Mutations in a nanobody designed against the HTH-type transcriptional repressor of iron proteins A

Target sequence, from Gammaproteobacteria: MPGADRPTADFPVQQTYLPTSQDKFLGPVLQALERCPADNTSLAVWASKVYTTERTLSRRCQQELGMSFSEWRQRLRFLHALSLLEQGKTVQDVALDVGYSSLPRLL

Starting nanobody (VHH) sequence: QVQLQESGGGLVQPGGSLRLSCAASGFTISDNSMYWVRQAPEKGLEWVSTIFLRDGATYYKDSVKGRFTVSRDNAKNTLYLQMNSLKPEDAAQYYCATTDDGSGAEFYRGQGTQVTVSS

A model of the two together, with the target as the first chain:
Amino acid sequence: MPGADRPTADFPVQQTYLPTSQDKFLGPVLQALERCPADNTSLAVWASKVYTTERTLSRRCQQELGMSFSEWRQRLRFLHALSLLEQGKTVQDVALDVGYSSLPRLL
Amino acid sequence: QVQLQESGGGLVQPGGSLRLSCAASGFTISDNSMYWVRQAPEKGLEWVSTIFLRDGATYYKDSVKGRFTVSRDNAKNTLYLQMNSLKPEDAAQYYCATTDDGSGAEFYRGQGTQVTVSS
Repeated sequence: MPGADRPTADFPVQQTYLPTSQDKFLGPVLQALERCPADNTSLAVWASKVYTTERTLSRRCQQELGMSFSEWRQRLRFLHALSLLEQGKTVQDVALDVGYSSLPRLL
Repeated sequence: QVQLQESGGGLVQPGGSLRLSCAASGFTISDNSMYWVRQAPEKGLEWVSTIFLRDGATYYKDSVKGRFTVSRDNAKNTLYLQMNSLKPEDAAQYYCATTDDGSGAEFYRGQGTQVTVSS
């Protein structure tokens, strides 16, 4: 039986999980985030910083990365978080280090 | 509105098994990375397992690798943690958690479900 609903990917390989881009608008944004995963700058503000529009940047994320900006940033942050968790840091400290609020808020 | 509701905890003997569930509403679990974290009395919050958005790649804390399996059922919008070969050190309040992917800064959890391991 094909397990189409079951995740078959056990591959958190860098190339398939966190794509990159050399796009003239998007590339510098991704580079900045790789250096500072905690940066919470919105896509709109990034667009202004690289002299384009949010719509253009959003389209480039989909075209170049196959995902939204928010999805890409989540993946980046988890990759950094995983290394810190393996070093024994607390979830609280790791979440802050990668740009999330301090403790998980109760829903 | 986003809600997370954990269930399936209980009392088991060492070596026993439990399956935890986390019913999610207000968002689609496959569009978000989902986490299991736990907290033992008077201890900090500890990461247990992650299942990633879209492709469903899974990760585990070393001490639970091979014993715990995280999974999701997208049709039921529910996250699971199958816990086998339970040890006393696994006793904790277990939470499922996710992040707010839109505004980028919030990390959310449910009320949790208690797992107790004793003879």

The site has a helical part, including target Tyr17, Glu71, Gln74, Arg75, Phe78 and Leu82, and a loop running from target Tyr100 to Leu107. The binder's CDR1, CDR2 and framework Trp47 face the helices, while CDR3 and framework Arg109 pair with the loop through backbone hydrogen bonds. All structures and binding outcomes here come from computation, not measurement. Numbering is sequential along each chain, and every mutation is in the binder. The reference is the best design so far, initially the starting nanobody.

1. The first design combines Asp55Ile, Thr58Ser and Gly104Gln. Asp55 grazes target Tyr17 and Arg75, Thr58 has no steady contact, and Gly104 grazes target Asn40 and Arg73. The model output is greatly impaired binding. No reliable pose emerges, so contacts cannot explain the loss or assign it to one mutation.

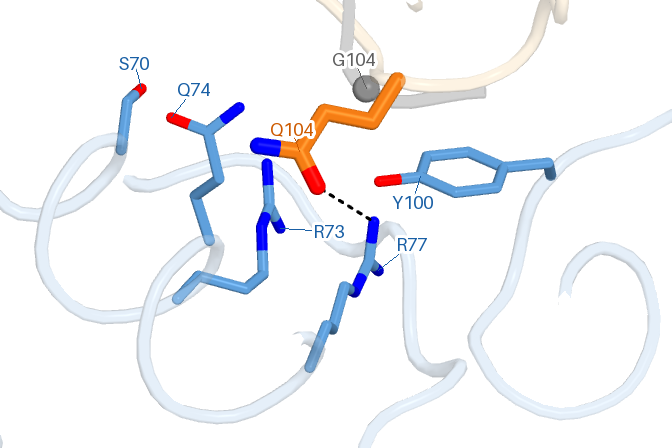
Gly104Gln, with the old residue in gray, the new in orange, and target residues including Arg73, Gln74 and Tyr100 in blue. In every panel, a dashed line is a polar contact in that particular model; the description keeps to bonds found in a majority of the models.

2. Leu53Gly removes a CDR2 side chain resting on target Glu71 and Arg75. In CDR3, Thr99Pro replaces a residue lying against target Tyr100, and Gly104Pro one at the edge of the interface. Should the binder carry all three, its predicted affinity rises, and this design becomes the reference. Pro99 meets both target Gln74 and Tyr100, while Gly53 and binder Pro104 make little contact. Binder Arg54 gains hydrogen bonds to target Gly66 and Glu71, and Trp47 reaches target Phe78, although Asp101 loses its backbone bond to target Ser70. The prolines may stiffen CDR3 and the glycine may let CDR2 settle closer, but their effects are not separated.

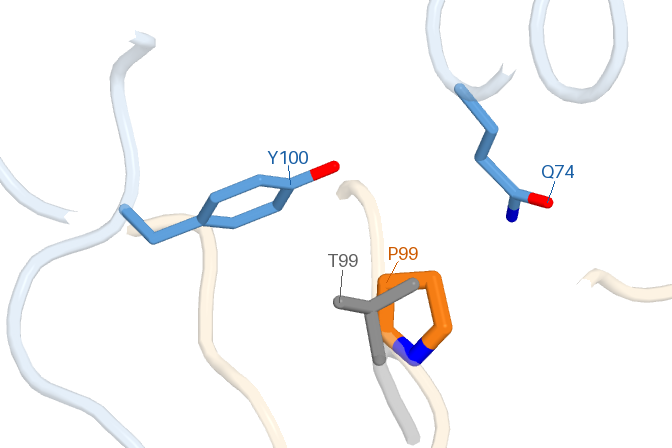
Thr99Pro beside target Gln74 and Tyr100.

3. Ser33Ile replaces a CDR1 residue hydrogen-bonded to target Gln74, and Arg54Ser a CDR2 residue salt-bridged to target Glu71. Set against the reference, the variant is a stronger predicted binder and takes its place. Ile33 keeps the backbone bond to target Gln74 and lies against it and Phe78, while Ser54 hydrogen-bonds to target Glu71 and Arg75. Binder Tyr59 reaches target Tyr17, and binder Asp62 no longer sits near the like-charged target Asp10. The gain may reflect added nonpolar contact, removal of a positive charge near target Arg75, or both.

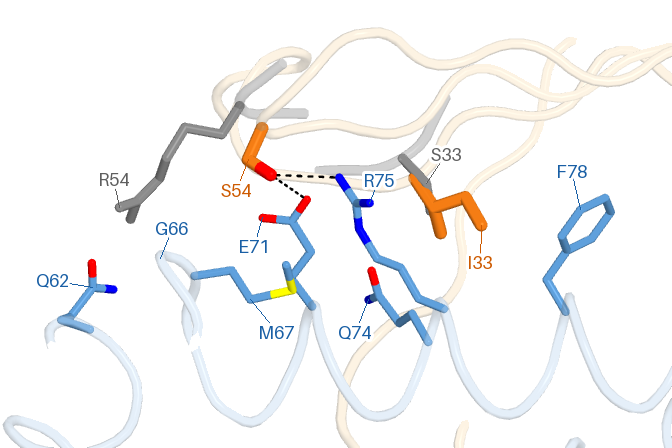
Arg54Ser and Ser33Ile with target Glu71, Gln74, Arg75 and Phe78.

4. Ala57Glu places an acid where a CDR2 alanine touches target Tyr17. Modelled binding is essentially unaltered, and the reference stays. Glu57 touches the same ring, and its charge apparently finds no partner.

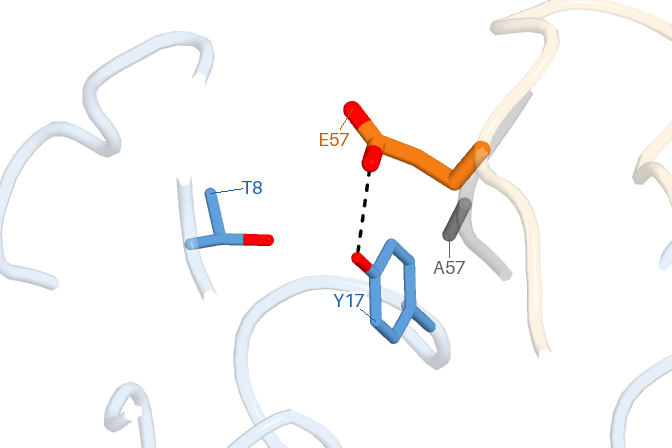
Ala57Glu with target Thr8 and Tyr17.

5. This design combines Thr50Asp, Gly53Arg and Tyr108Leu. Thr50 sits against target Phe78, Gly53 grazes target Glu71, and Tyr108 lies along target Arg105 and Leu107. Should the binder carry these mutations, its expected affinity falls sharply, so they are dropped. The complex cannot be placed with confidence. A carboxylate against a phenyl ring is a plausible liability, but no mutation is isolated.

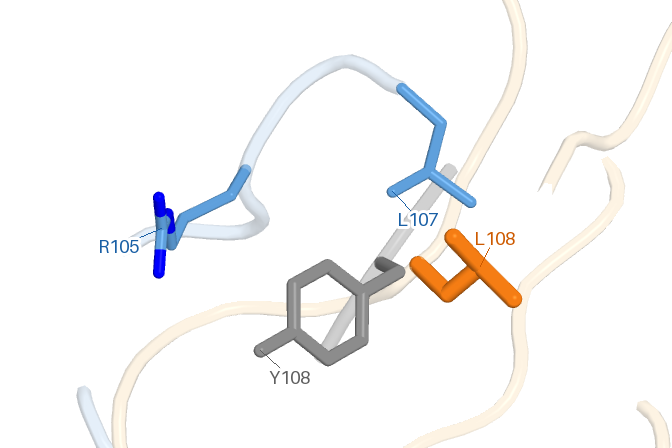
Tyr108Leu, with the variant laid onto the earlier design's pose, beside target Arg105 and Leu107.

6. Ala105Ile enlarges a CDR3 residue that touches target Tyr100 and pairs with the backbone of target Ser101. The variant is predicted to be a far weaker binder than the reference and is discarded. Ile105 keeps both contacts and adds target Asn40, but binder Tyr59 loses target Tyr17 and binder Arg109 loses target Leu106. The branched side chain may be too bulky here, straining the fit elsewhere.

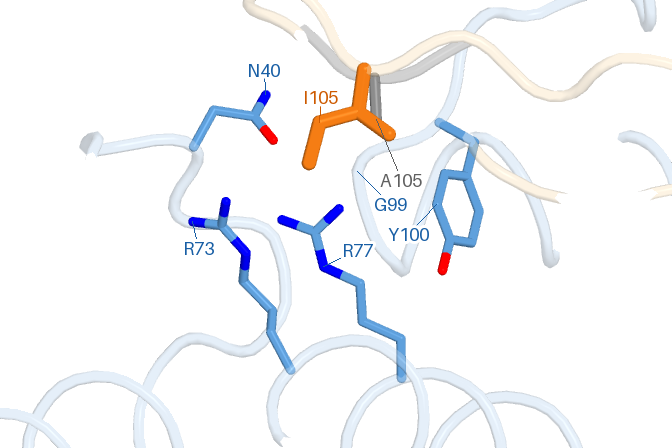
Ala105Ile among target Asn40, Arg73, Arg77 and Tyr100.

7. Thr50Trp, Gly53Tyr and Thr58Gln all alter CDR2, where Thr50 meets target Phe78, Gly53 lies near target Glu71 and Thr58 has no regular partner. The model returns severely impaired binding, and the reference stands. There is no dependable pose to inspect, though two new aromatic rings may crowd the target helix.

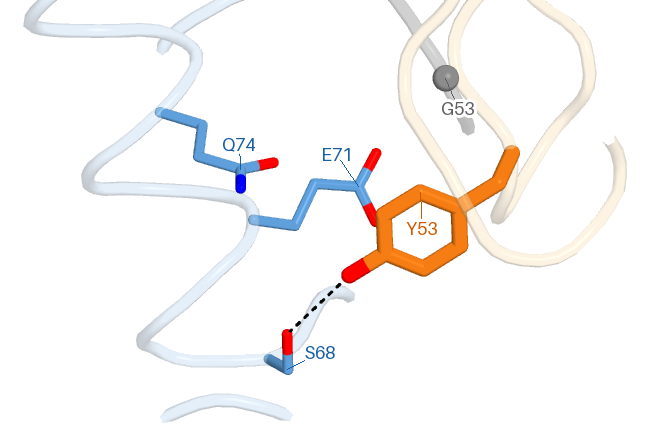
Gly53Tyr with target Ser68, Glu71 and Gln74.

8. Tyr59Leu replaces a CDR2 ring that contacts target Tyr17, Phe78 and Leu82. With this mutation, computed affinity holds about steady, and the reference is kept. Leu59 retains the first two contacts, and binder Phe107 gains one with target Ala95. A smaller hydrophobic residue seems sufficient on this nonpolar patch.

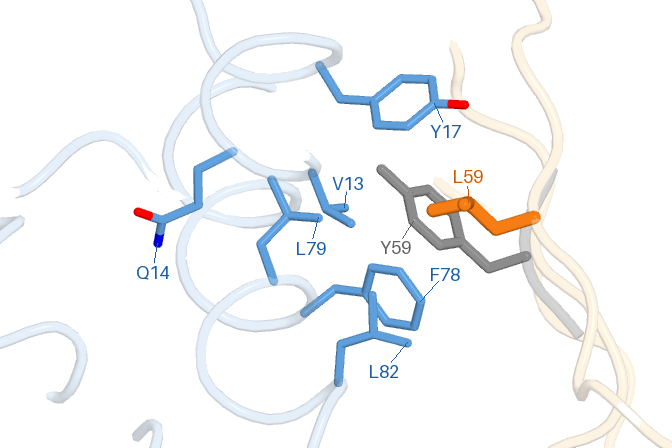
Tyr59Leu facing target Tyr17, Phe78 and Leu82.

9. Ile33Asn makes polar a residue that rests on target Gln74 and Phe78 and bonds to the former through its backbone. The variant is a roughly equivalent binder in the prediction and is not adopted. Asn33 keeps only the backbone bond, while packing elsewhere shows both gains and losses. The isoleucine's packing thus appears dispensable, which hints, without proof, that Arg54Ser matters more in design 3.

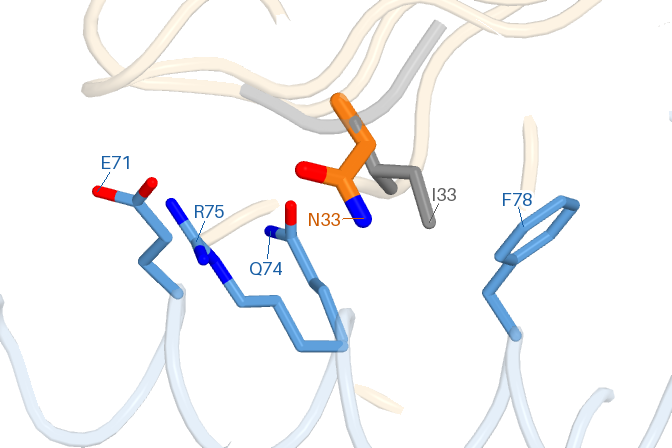
Ile33Asn with target Gln74, Arg75 and Phe78.

10. Asp31Asn and Pro104Lys change peripheral residues, the first brushing target Glu71 and the second target Asn40 and Gly99. The model output is largely unaltered binding, and neither is carried forward. Asn31 has no steady contact, and Lys104 bonds through its backbone to target Ser101. Binder position 104 can apparently accept a long side chain.

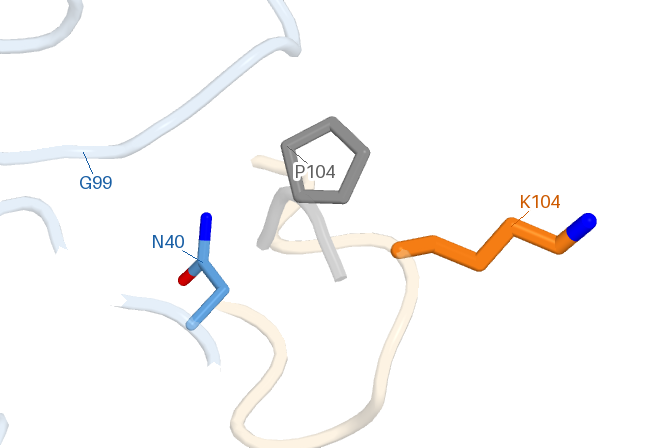
Pro104Lys near target Asn40 and Gly99.

11. Thr50Ile exchanges a hydroxyl for a larger nonpolar group next to target Phe78. Should the binder carry it, predicted affinity falls steeply, so threonine stays. Ile50 still touches the ring, but the pose shifts: binder Ile33 and Trp47 both lose target Phe78, Trp47 also loses target Leu85, and binder Asp62 approaches target Asp10. The position seems to need threonine's size or hydroxyl, which is consistent with designs 5 and 7.

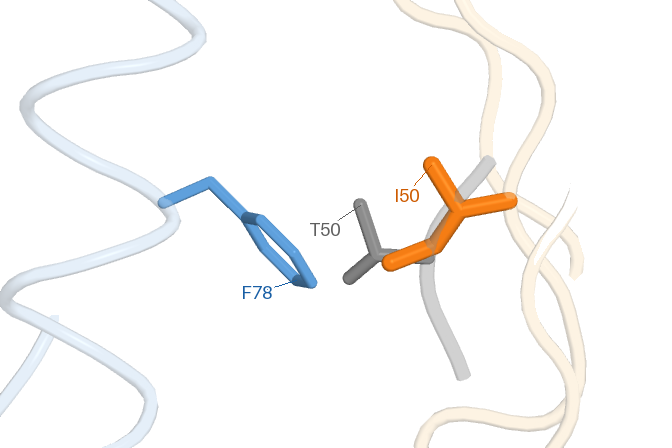
Thr50Ile beside target Phe78.

12. Glu106Val replaces a CDR3 residue that lies against target Arg105 and forms a salt bridge with it. Set against the reference, the variant is predicted to bind about equally and is not retained. Val106 only skims target Tyr100, Ser101 and Ser102, and binder Tyr108 loses target Arg105. The salt bridge probably contributes little, as is common when water competes for the charges.

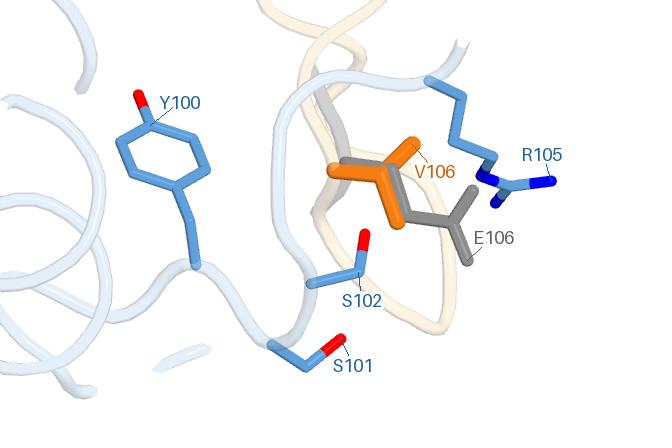
Glu106Val with target Tyr100, Ser101, Ser102 and Arg105.

13. Asp100Asn neutralizes a CDR3 residue in marginal contact with target Gln74, and Ala105Gly removes the methyl group resting on target Tyr100. Modelled binding is about the same, leaving the reference in place. Asn100 has no steady partner. Gly105 loses target Tyr100 but still pairs with target Ser101 and gains a further bond to it. Together with design 6, this suggests that binder position 105 needs mainly to be small.

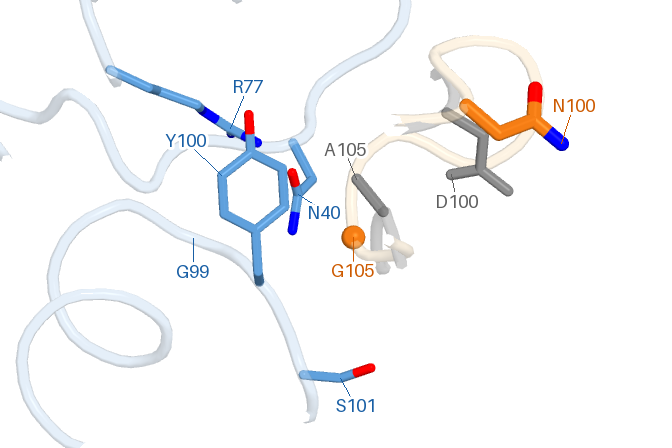
Ala105Gly and Asp100Asn with target Asn40, Arg77, Tyr100 and Ser101.

14. Ala57Ile enlarges the CDR2 residue lying against target Tyr17. With this mutation, predicted affinity rises, and the design becomes the reference. Ile57 has the same partner, so no new contact accounts for the gain. Since glutamate is neutral in effect here, the likely benefit is fuller nonpolar coverage of the ring rather than size alone.

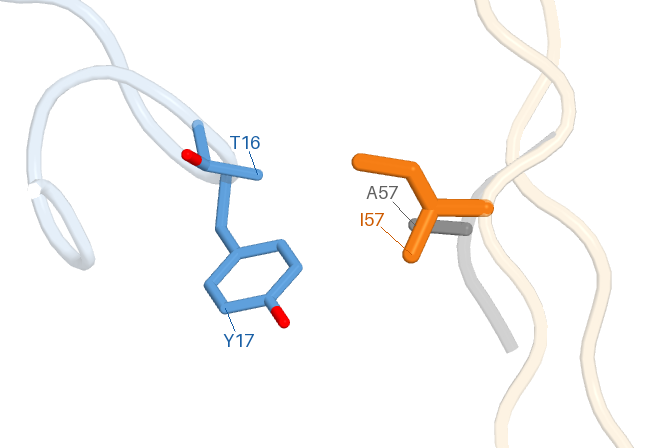
Ala57Ile beside target Thr16 and Tyr17.

15. This design combines Gly53Lys, Pro104Leu and Phe107Thr. Gly53 grazes target Glu71, and binder Pro104 touches target Ser101. Phe107 rests on target Tyr100 and Pro104 and pairs with the backbone of target Arg105. The variant is a far weaker predicted binder and is set aside. In a shifted pose, Lys53 meets target Glu71, Leu104 has no steady contact, and Thr107 merely skims the target loop, without the backbone pairing. Binder Asn32 and Ile33 lose their hydrogen bonds to target Gln74. Loss of the phenyl anchor and bulk at position 53 are both plausible causes.

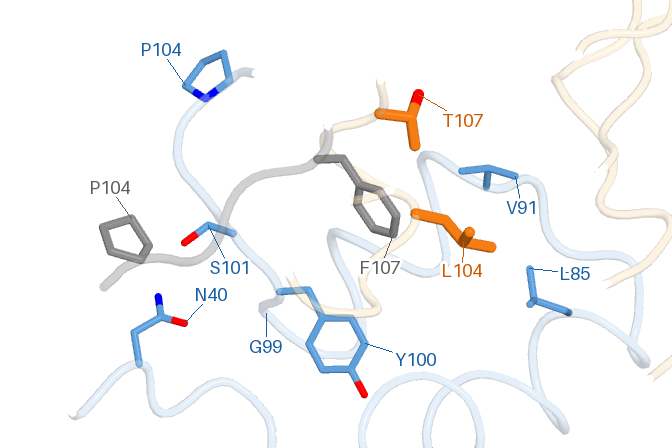
Phe107Thr and Pro104Leu with target Val91, Tyr100, Ser101 and Pro104.

16. Tyr59Val, Ser103Asn and Tyr108Val come together. Tyr59 now contacts target Phe78 and Leu82, Ser103 brushes target Asn40, and Tyr108 lies on target Leu107. The model output is nearly unaltered binding, and the reference stays. Val59 keeps target Phe78, Val108 keeps target Leu107, and Asn103 has no steady contact. New CDR3 hydrogen bonds to target Arg77 and Ser101 may offset packing lost by binder Val2 and Ala105. Neither tyrosine appears essential.

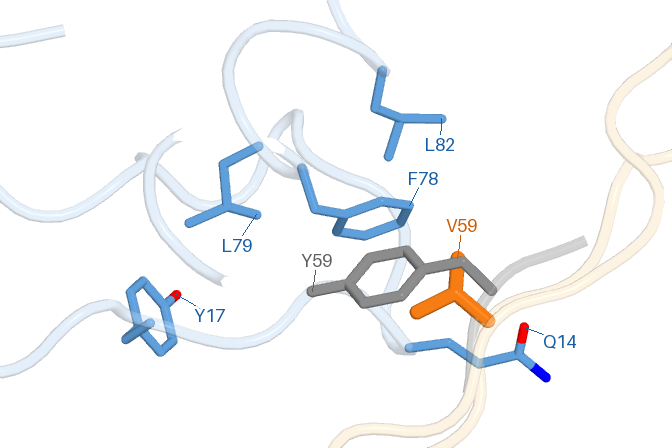
Tyr59Val facing target Tyr17, Phe78 and Leu82.

The best design overall is design 14, which carries Ser33Ile, Leu53Gly, Arg54Ser, Ala57Ile, Thr99Pro and Gly104Pro. It is predicted to bind far better than the starting nanobody, with a confidently modelled interface.

Final sequence: QVQLQESGGGLVQPGGSLRLSCAASGFTISDNIMYWVRQAPEKGLEWVSTIFGSDGITYYKDSVKGRFTVSRDNAKNTLYLQMNSLKPEDAAQYYCATPDDGSPAEFYRGQGTQVTVSS

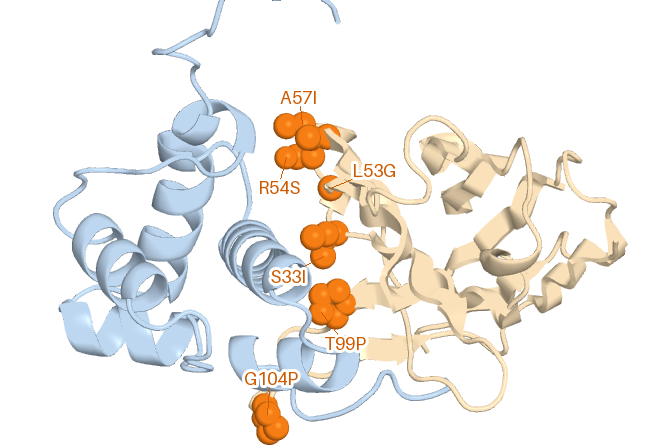
The whole final complex, with the target in pale blue, the binder in pale orange and side chains that differ from the start as orange spheres.

On the helical part of the site, the predictions favor a closely fitted, largely nonpolar surface around target Phe78, supplied by binder Ile33, Tyr35, Trp47, Thr50, Phe52 and Tyr59, with isoleucine at position 57 against target Tyr17. Position 59 also accepts leucine or valine, and position 33 asparagine. The neighboring polar residues take polar partners: binder Ser54 bonds to target Glu71 and Arg75, Asp55 pairs with target Arg75, and Asn32 and the backbone of residue 33 bond to target Gln74. Binder Gly53, Pro99 and Pro104 are favored as a set.

Along the target loop, the predictions favor backbone pairing from binder positions 105, 107 and 109, with alanine or glycine at 105 and phenylalanine retained at 107. The side chains at binder positions 106 and 108 appear to matter less. The predictions most clearly disfavor replacing Thr50 or adding bulk at binder position 105. Large residues at position 53 and loss of Asp55 or Phe107 also warrant caution, although that evidence comes only from combined mutations.